Mutations in a nanobody designed against a Xanthomonadales YcgL domain protein

The starting design is a nanobody (VHH) modelled against the YcgL domain-containing protein P873_08430, which it meets almost entirely through CDR2. Numbering is sequential along each chain, not by an antibody scheme. All structures and outcomes come from computation rather than experiment.

Target sequence: MQAFVYKSLRRQGSYLYLARRDDFSTVPEPVLAPLGRLEFVLEFALTADRRLAQADPAVVRRNLTDRGFHLQVPPTMPDPMVDG

Starting design: QVQLVESGGGLVQPGGSLRLSCAASGSNIDILKAGWYRQAPGEQRESVASMIYEIVVNYADSVKGRFTISRDNAKNTVALQMNSLKPEDTAVYYCHATISRLSRPGEYWGQGTQVTVSS

Modelled complex:
Amino acid sequence: MQAFVYKSLRRQGSYLYLARRDDFSTVPEPVLAPLGRLEFVLEFALTADRRLAQADPAVVRRNLTDRGFHLQVPPTMPDPMVDG
Amino acid sequence: QVQLVESGGGLVQPGGSLRLSCAASGSNIDILKAGWYRQAPGEQRESVASMIYEIVVNYADSVKGRFTISRDNAKNTVALQMNSLKPEDTAVYYCHATISRLSRPGEYWGQGTQVTVSS
């Protein structure tokens, strides 16, 4: 299957994967709105042997198949709020 | 103004590990693509590993499962973890990156760092 990836200009390091180019209709507003302006950056084939930098390819494929999108956020940088 | 500086090369025994690091100097840079190439004496430079944005990674077949590319945007660094090293991995390793400033991408190479795998 193909994946179409968009970079969030507001949230650096966040990327939105779509199953169909420019089809944001499957993305809930609480997911889409915080990303602000999106720029298309990459199309690739999500094959069984495709390796991804941060995401698990199986999770991405399941999300694209089941929901039509996958949200990738930056790796967690611990900001230890030790408030209990 | 942008410079790439490699570190982490050296001499290691077969089966050993090394971690190469490539630091991009400069402020307000956006790394679009980064990777590692290597060149053994008398051979052409070949791609070892690459990462496009923070999305797709690619590896040469000869290093799959042994090498891992990663990057740290806070430090503007790209790393190559090399495990289970073989004598065939002996080469000069070069960092390569496509870096954008003010929406104008440029390509940059490091000076290279020697990796020697020998008993």

Binder residues I52, Y53, I55 and V56 cover a hydrophobic strand surface made of target V5, Y15, Y17, V41, L42 and F44. The backbones of binder I55 and V57 hydrogen-bond to those of target A53 and R51, in an adjoining loop. In CDR1, D30 forms a salt bridge with target K7. All mutations are in the binder.

In trial 1, the binder bearing I52→V, V56→P, V57→M and Y59→R is predicted to engage the target far less tightly than the running best, the starting design. No reliable placement emerges. The original residues touch target L42, F44 and R51–A53. Proline may distort the neighbouring backbone pairing, and arginine may repel target R51.

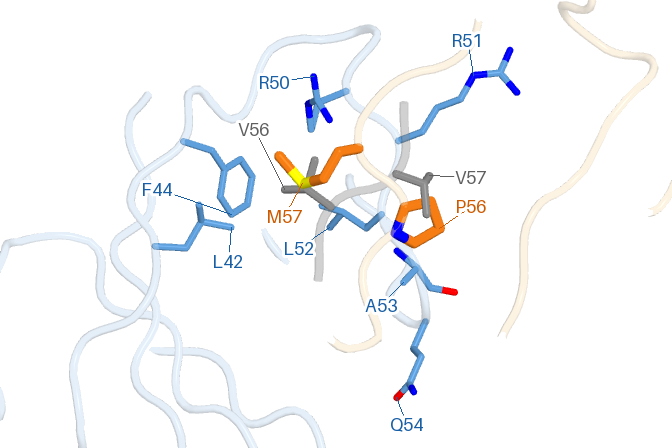
V57→M and V56→P, overlaid on the earlier pose near target L42, F44 and R50–Q54, with old side chains gray, new ones orange and target residues blue. Dashes in these pictures mark polar contacts in a single prediction; only those that persist from model to model count as bonds in the text.

With the running best as the baseline, Y53→I and V57→W in trial 2 greatly lower predicted affinity, leaving the pose uncertain. Isoleucine lacks the ring that lies against target Y15 and V41, and tryptophan may be too bulky beside target R51–A53.

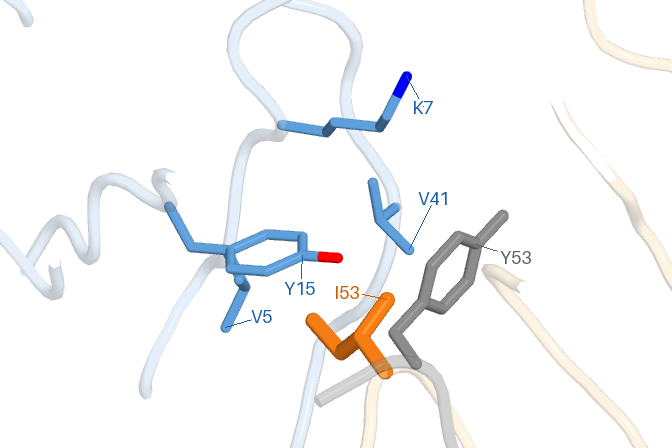
Y53→I with target V5, K7, Y15 and V41.

With Y53→N and I55→L in place in trial 3, modelled binding is much weaker, and the new contacts cannot be assigned. Asparagine brings a small polar group to target Y15 and V41, while leucine's different branching may fit poorly among target V5, Y17 and L42.

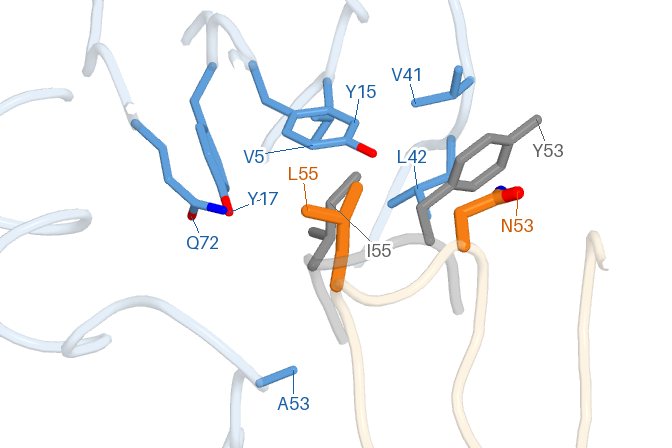
I55→L and Y53→N with target V5, Y15, Y17, V41 and L42.

In trial 4, Y53→F and I55→V boost predicted binding. F53 still rests against target Y15 and V41, and V55 retains the isoleucine's hydrophobic partners and its backbone bond to target A53. The ring and the β-branch both survive, but these unchanged contacts do not explain the gain. Both mutations are carried forward.

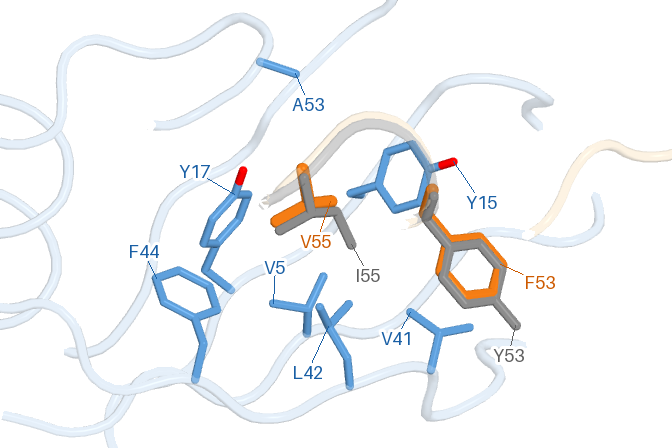
I55→V and Y53→F with target V5, Y15, Y17, V41, L42 and F44.

For the trial 5 variant, I52→S, F53→M, V57→I and N58→L, computed binding deteriorates sharply and no dependable pose is found. Serine offers target L42 little hydrophobic surface, methionine removes the ring beside target Y15, and leucine cannot reproduce asparagine's side-chain hydrogen bonding near target R50. Any of these could contribute.

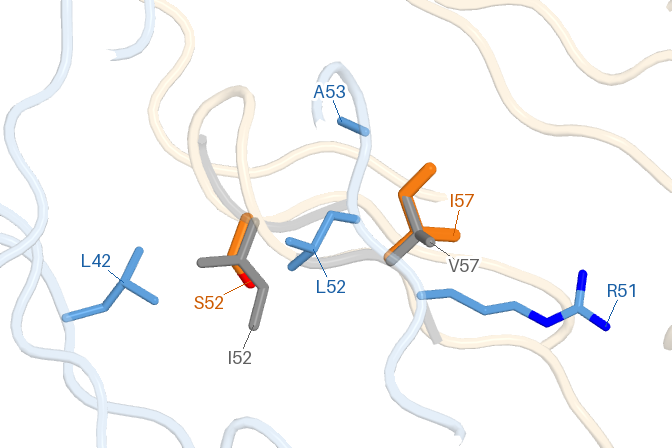
V57→I and I52→S with target L42 and R51–A53.

Trial 6 combines D30→T, F53→N, E54→R and V56→I; predicted binding is greatly diminished, with the placement unresolved. Threonine cannot form the salt bridge to target K7, the ring at 53 is again absent, and arginine reverses the charge of a residue that hydrogen-bonds to target Y15.

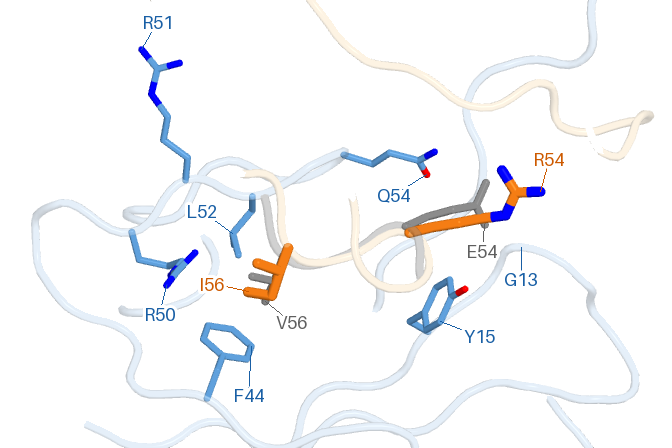
E54→R and V56→I with target Y15, F44, R50 and Q54.

The trial 7 binder, bearing E54→T and V57→P, is expected to engage the target far less tightly than the running best. Its pose is uncertain, but proline lacks an amide hydrogen and plausibly disrupts the backbone pairing with target R51. Threonine also shortens the side chain beside target Y15.

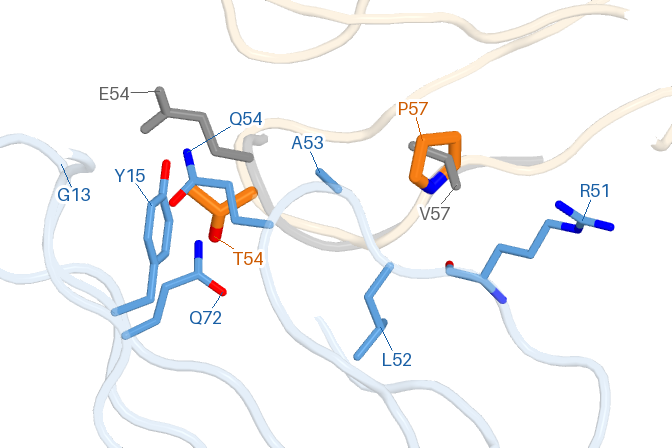
E54→T and V57→P, overlaid on the earlier pose near target Y15, R51–Q54 and Q72.

In trial 8, F53→Y, E54→P, V55→I and V56→L lower predicted affinity substantially. Y53 leaves target Y15 and V41 to hydrogen-bond with target Q54, and P54 loses the hydrogen bond to target Y15. I55 does not touch target F44, though L56 adds target R50. Binder V57 also loses its backbone pairing with target R51. Since Y53 and I55 fit the starting design, proline is a plausible cause of the rearrangement.

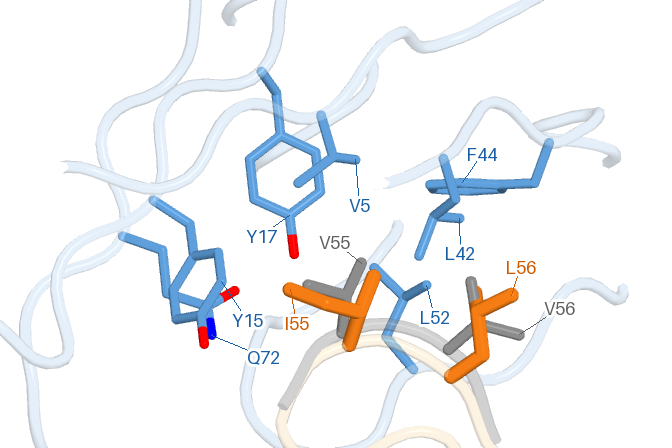
V55→I and V56→L with target V5, Y15, Y17, L42 and F44.

With V56→D and N58→D in trial 9, modelled binding is far weaker than for the running best, and the binder has no well-defined position. Aspartate at 56 would put a charge against hydrophobic target L42 and F44, a cost that nearby target arginines may not offset.

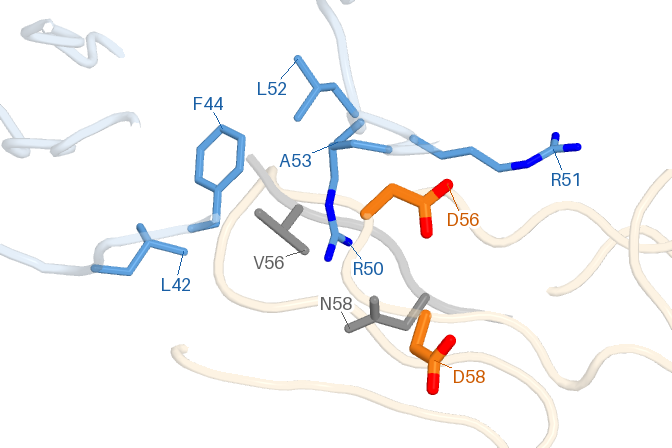
V56→D and N58→D, overlaid on the earlier pose near target L42, F44, R50 and R51.

In trial 10, N58→D and Y59→N strongly reduce predicted binding, again without a reliable pose. Aspartate might seem suited to target R50, but it could alter the existing hydrogen bond, and asparagine removes the aromatic face lying against target R51.

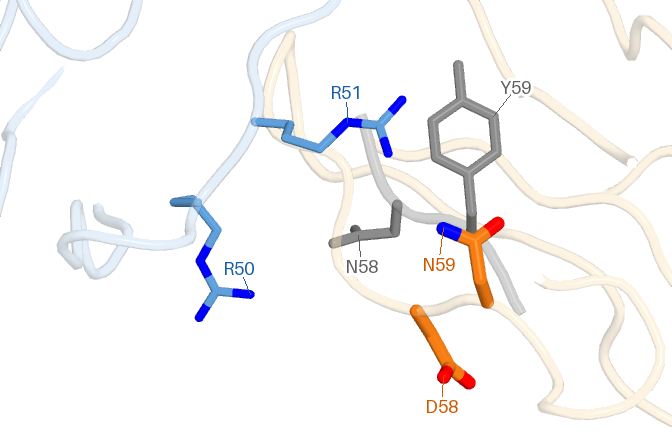
Y59→N and N58→D with target R50 and R51.

For the V55→N and V57→D variant of trial 11, computed binding deteriorates severely and the contacts remain undetermined. The valines sit against target V5, Y17 and L42 and along target R51–A53, respectively. Polar replacements are probably costly to bury and less inclined to an extended backbone.

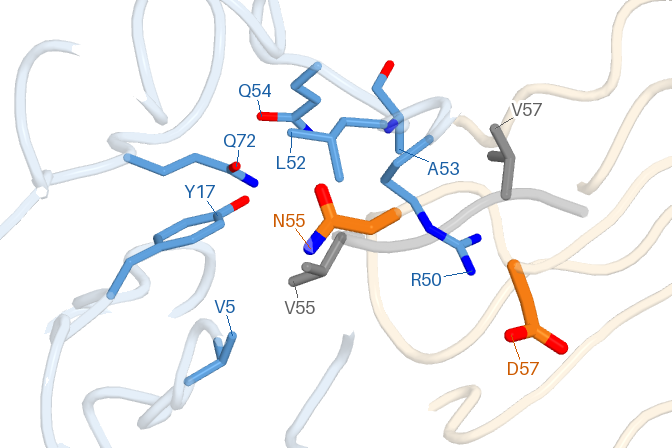
V55→N and V57→D, overlaid on the earlier pose near target V5, Y17, R50, L52 and A53.

Trial 12 introduces E54→Y and V56→A; predicted binding is greatly diminished, and no placement is convincing. Tyrosine may crowd target Y15, while alanine probably leaves target L42 and F44 poorly covered.

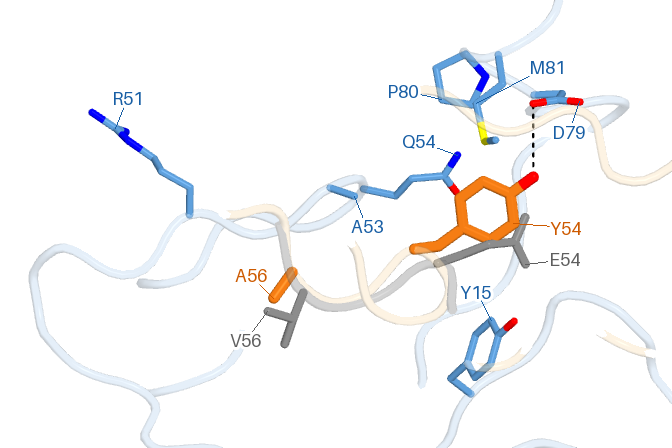
E54→Y and V56→A with target Y15, R51, A53 and Q54.

In trial 13, the binder bearing N28→S, I52→V, E54→L and V56→L is predicted to engage the target more tightly than the running best. L54 lies against target Y15 and hydrogen-bonds through its backbone to target Y15 and Q72, so glutamate's charge appears dispensable. L56 keeps target L42 and F44 and reaches target R50. V52 only grazes target L42, which binder F53 now contacts, and position 28 has no stable contact before or after. Fuller hydrophobic coverage may explain the gain, although no mutation is isolated. All four are carried forward.

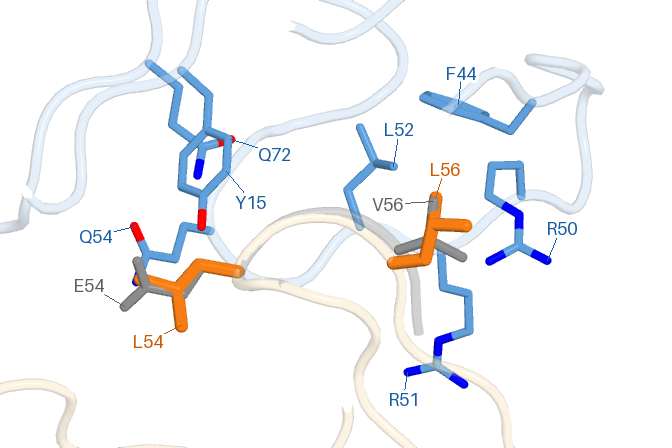
E54→L and V56→L with target Y15, F44, R50 and Q72.

Against this new baseline, V52→L, F53→I, L56→V and Y59→H in trial 14 greatly lower predicted affinity, leaving the pose unresolved. Valine at 56 served in earlier designs, so the likelier costs include losing the ring against target Y15, V41 and L42 and replacing the tyrosine beside target R51.

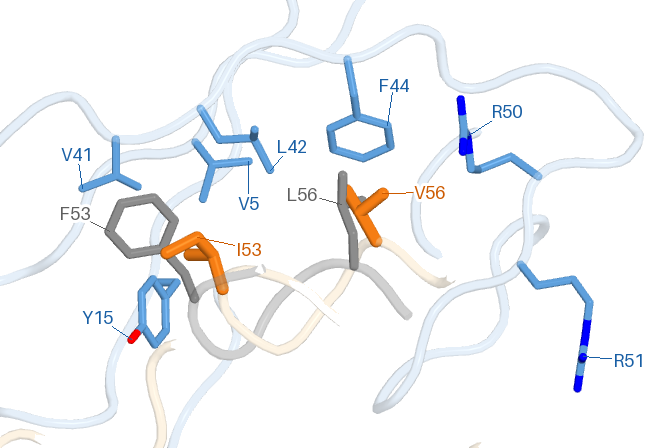
L56→V and F53→I with target Y15, V41, L42, F44 and R50.

With V52→T and Y59→F in trial 15, modelled binding is much weaker. T52, like valine, makes only marginal contact with target L42. F59 leaves target R51 for the target's terminal D83 and G84, and binder V57 no longer rests against that arginine. The tyrosine hydroxyl may help organize this edge, though threonine could also contribute.

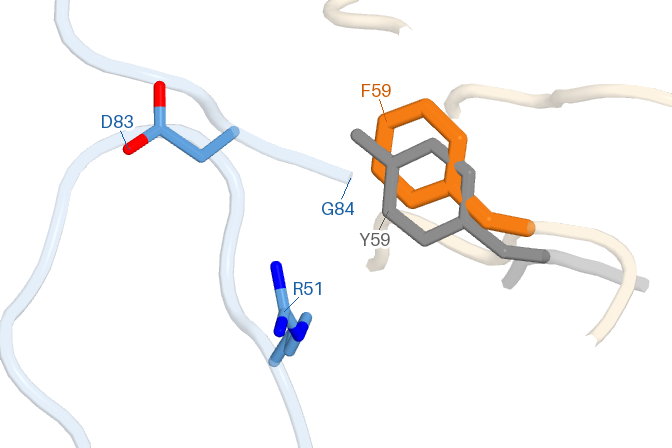
Y59→F with target R51, D83 and G84.

In trial 16, F53→Y and T98→R leave predicted binding about the same. Tyrosine keeps phenylalanine's contacts with target Y15, V41 and L42, suggesting that either ring fits. CDR3 position 98 makes no consistent target contact as either residue. The running best is retained.

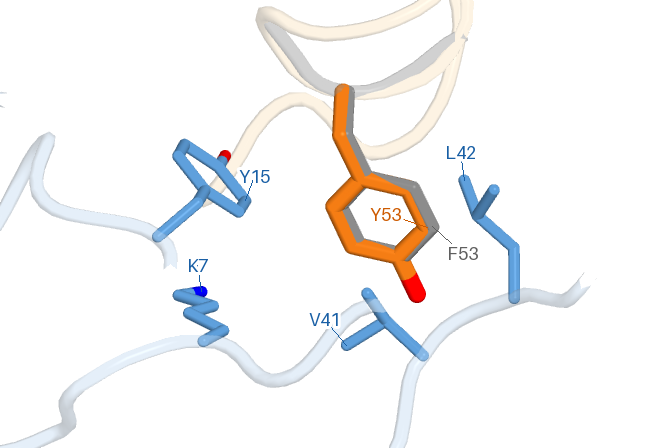
F53→Y with target K7, Y15, V41 and L42.

The overall best is the trial 13 design, carrying N28→S, I52→V, Y53→F, E54→L, I55→V and V56→L relative to the start. It is predicted to bind better than the starting design, with moderate confidence in the modelled interface.

Final design: QVQLVESGGGLVQPGGSLRLSCAASGSSIDILKAGWYRQAPGEQRESVASMVFLVLVNYADSVKGRFTISRDNAKNTVALQMNSLKPEDTAVYYCHATISRLSRPGEYWGQGTQVTVSS

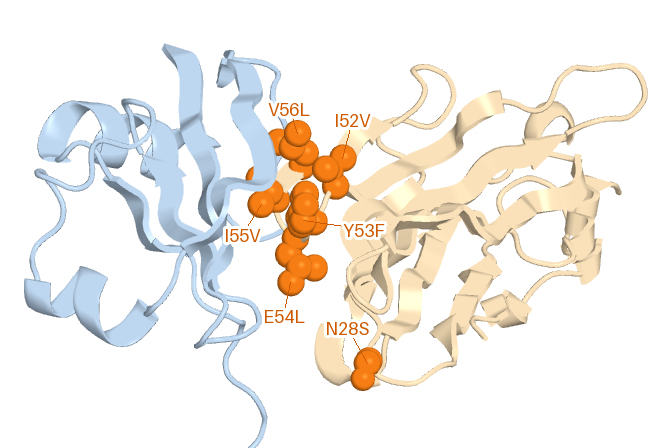
The whole final complex, with the target pale blue, the binder pale orange and side chains that differ from the start as orange spheres.

For this target, the predictions favor a hydrophobic CDR2 whose backbone pairs with target R51 and A53. Binder positions 53–57 carry the interface: phenylalanine or tyrosine at 53 against target Y15 and V41, leucine at 54 beside target Y15, valine or isoleucine at 55 in the hydrophobic centre, leucine or valine at 56 over target L42 and F44, and valine at 57 along the target loop. They also favor retaining binder D30, N58 and Y59, opposite target K7, R50 and R51. They disfavor proline at 54, 56 or 57, polar or charged side chains at 55–57, and loss of the ring at 53. Because every trial combines mutations, these preferences are inferred from groups of changes.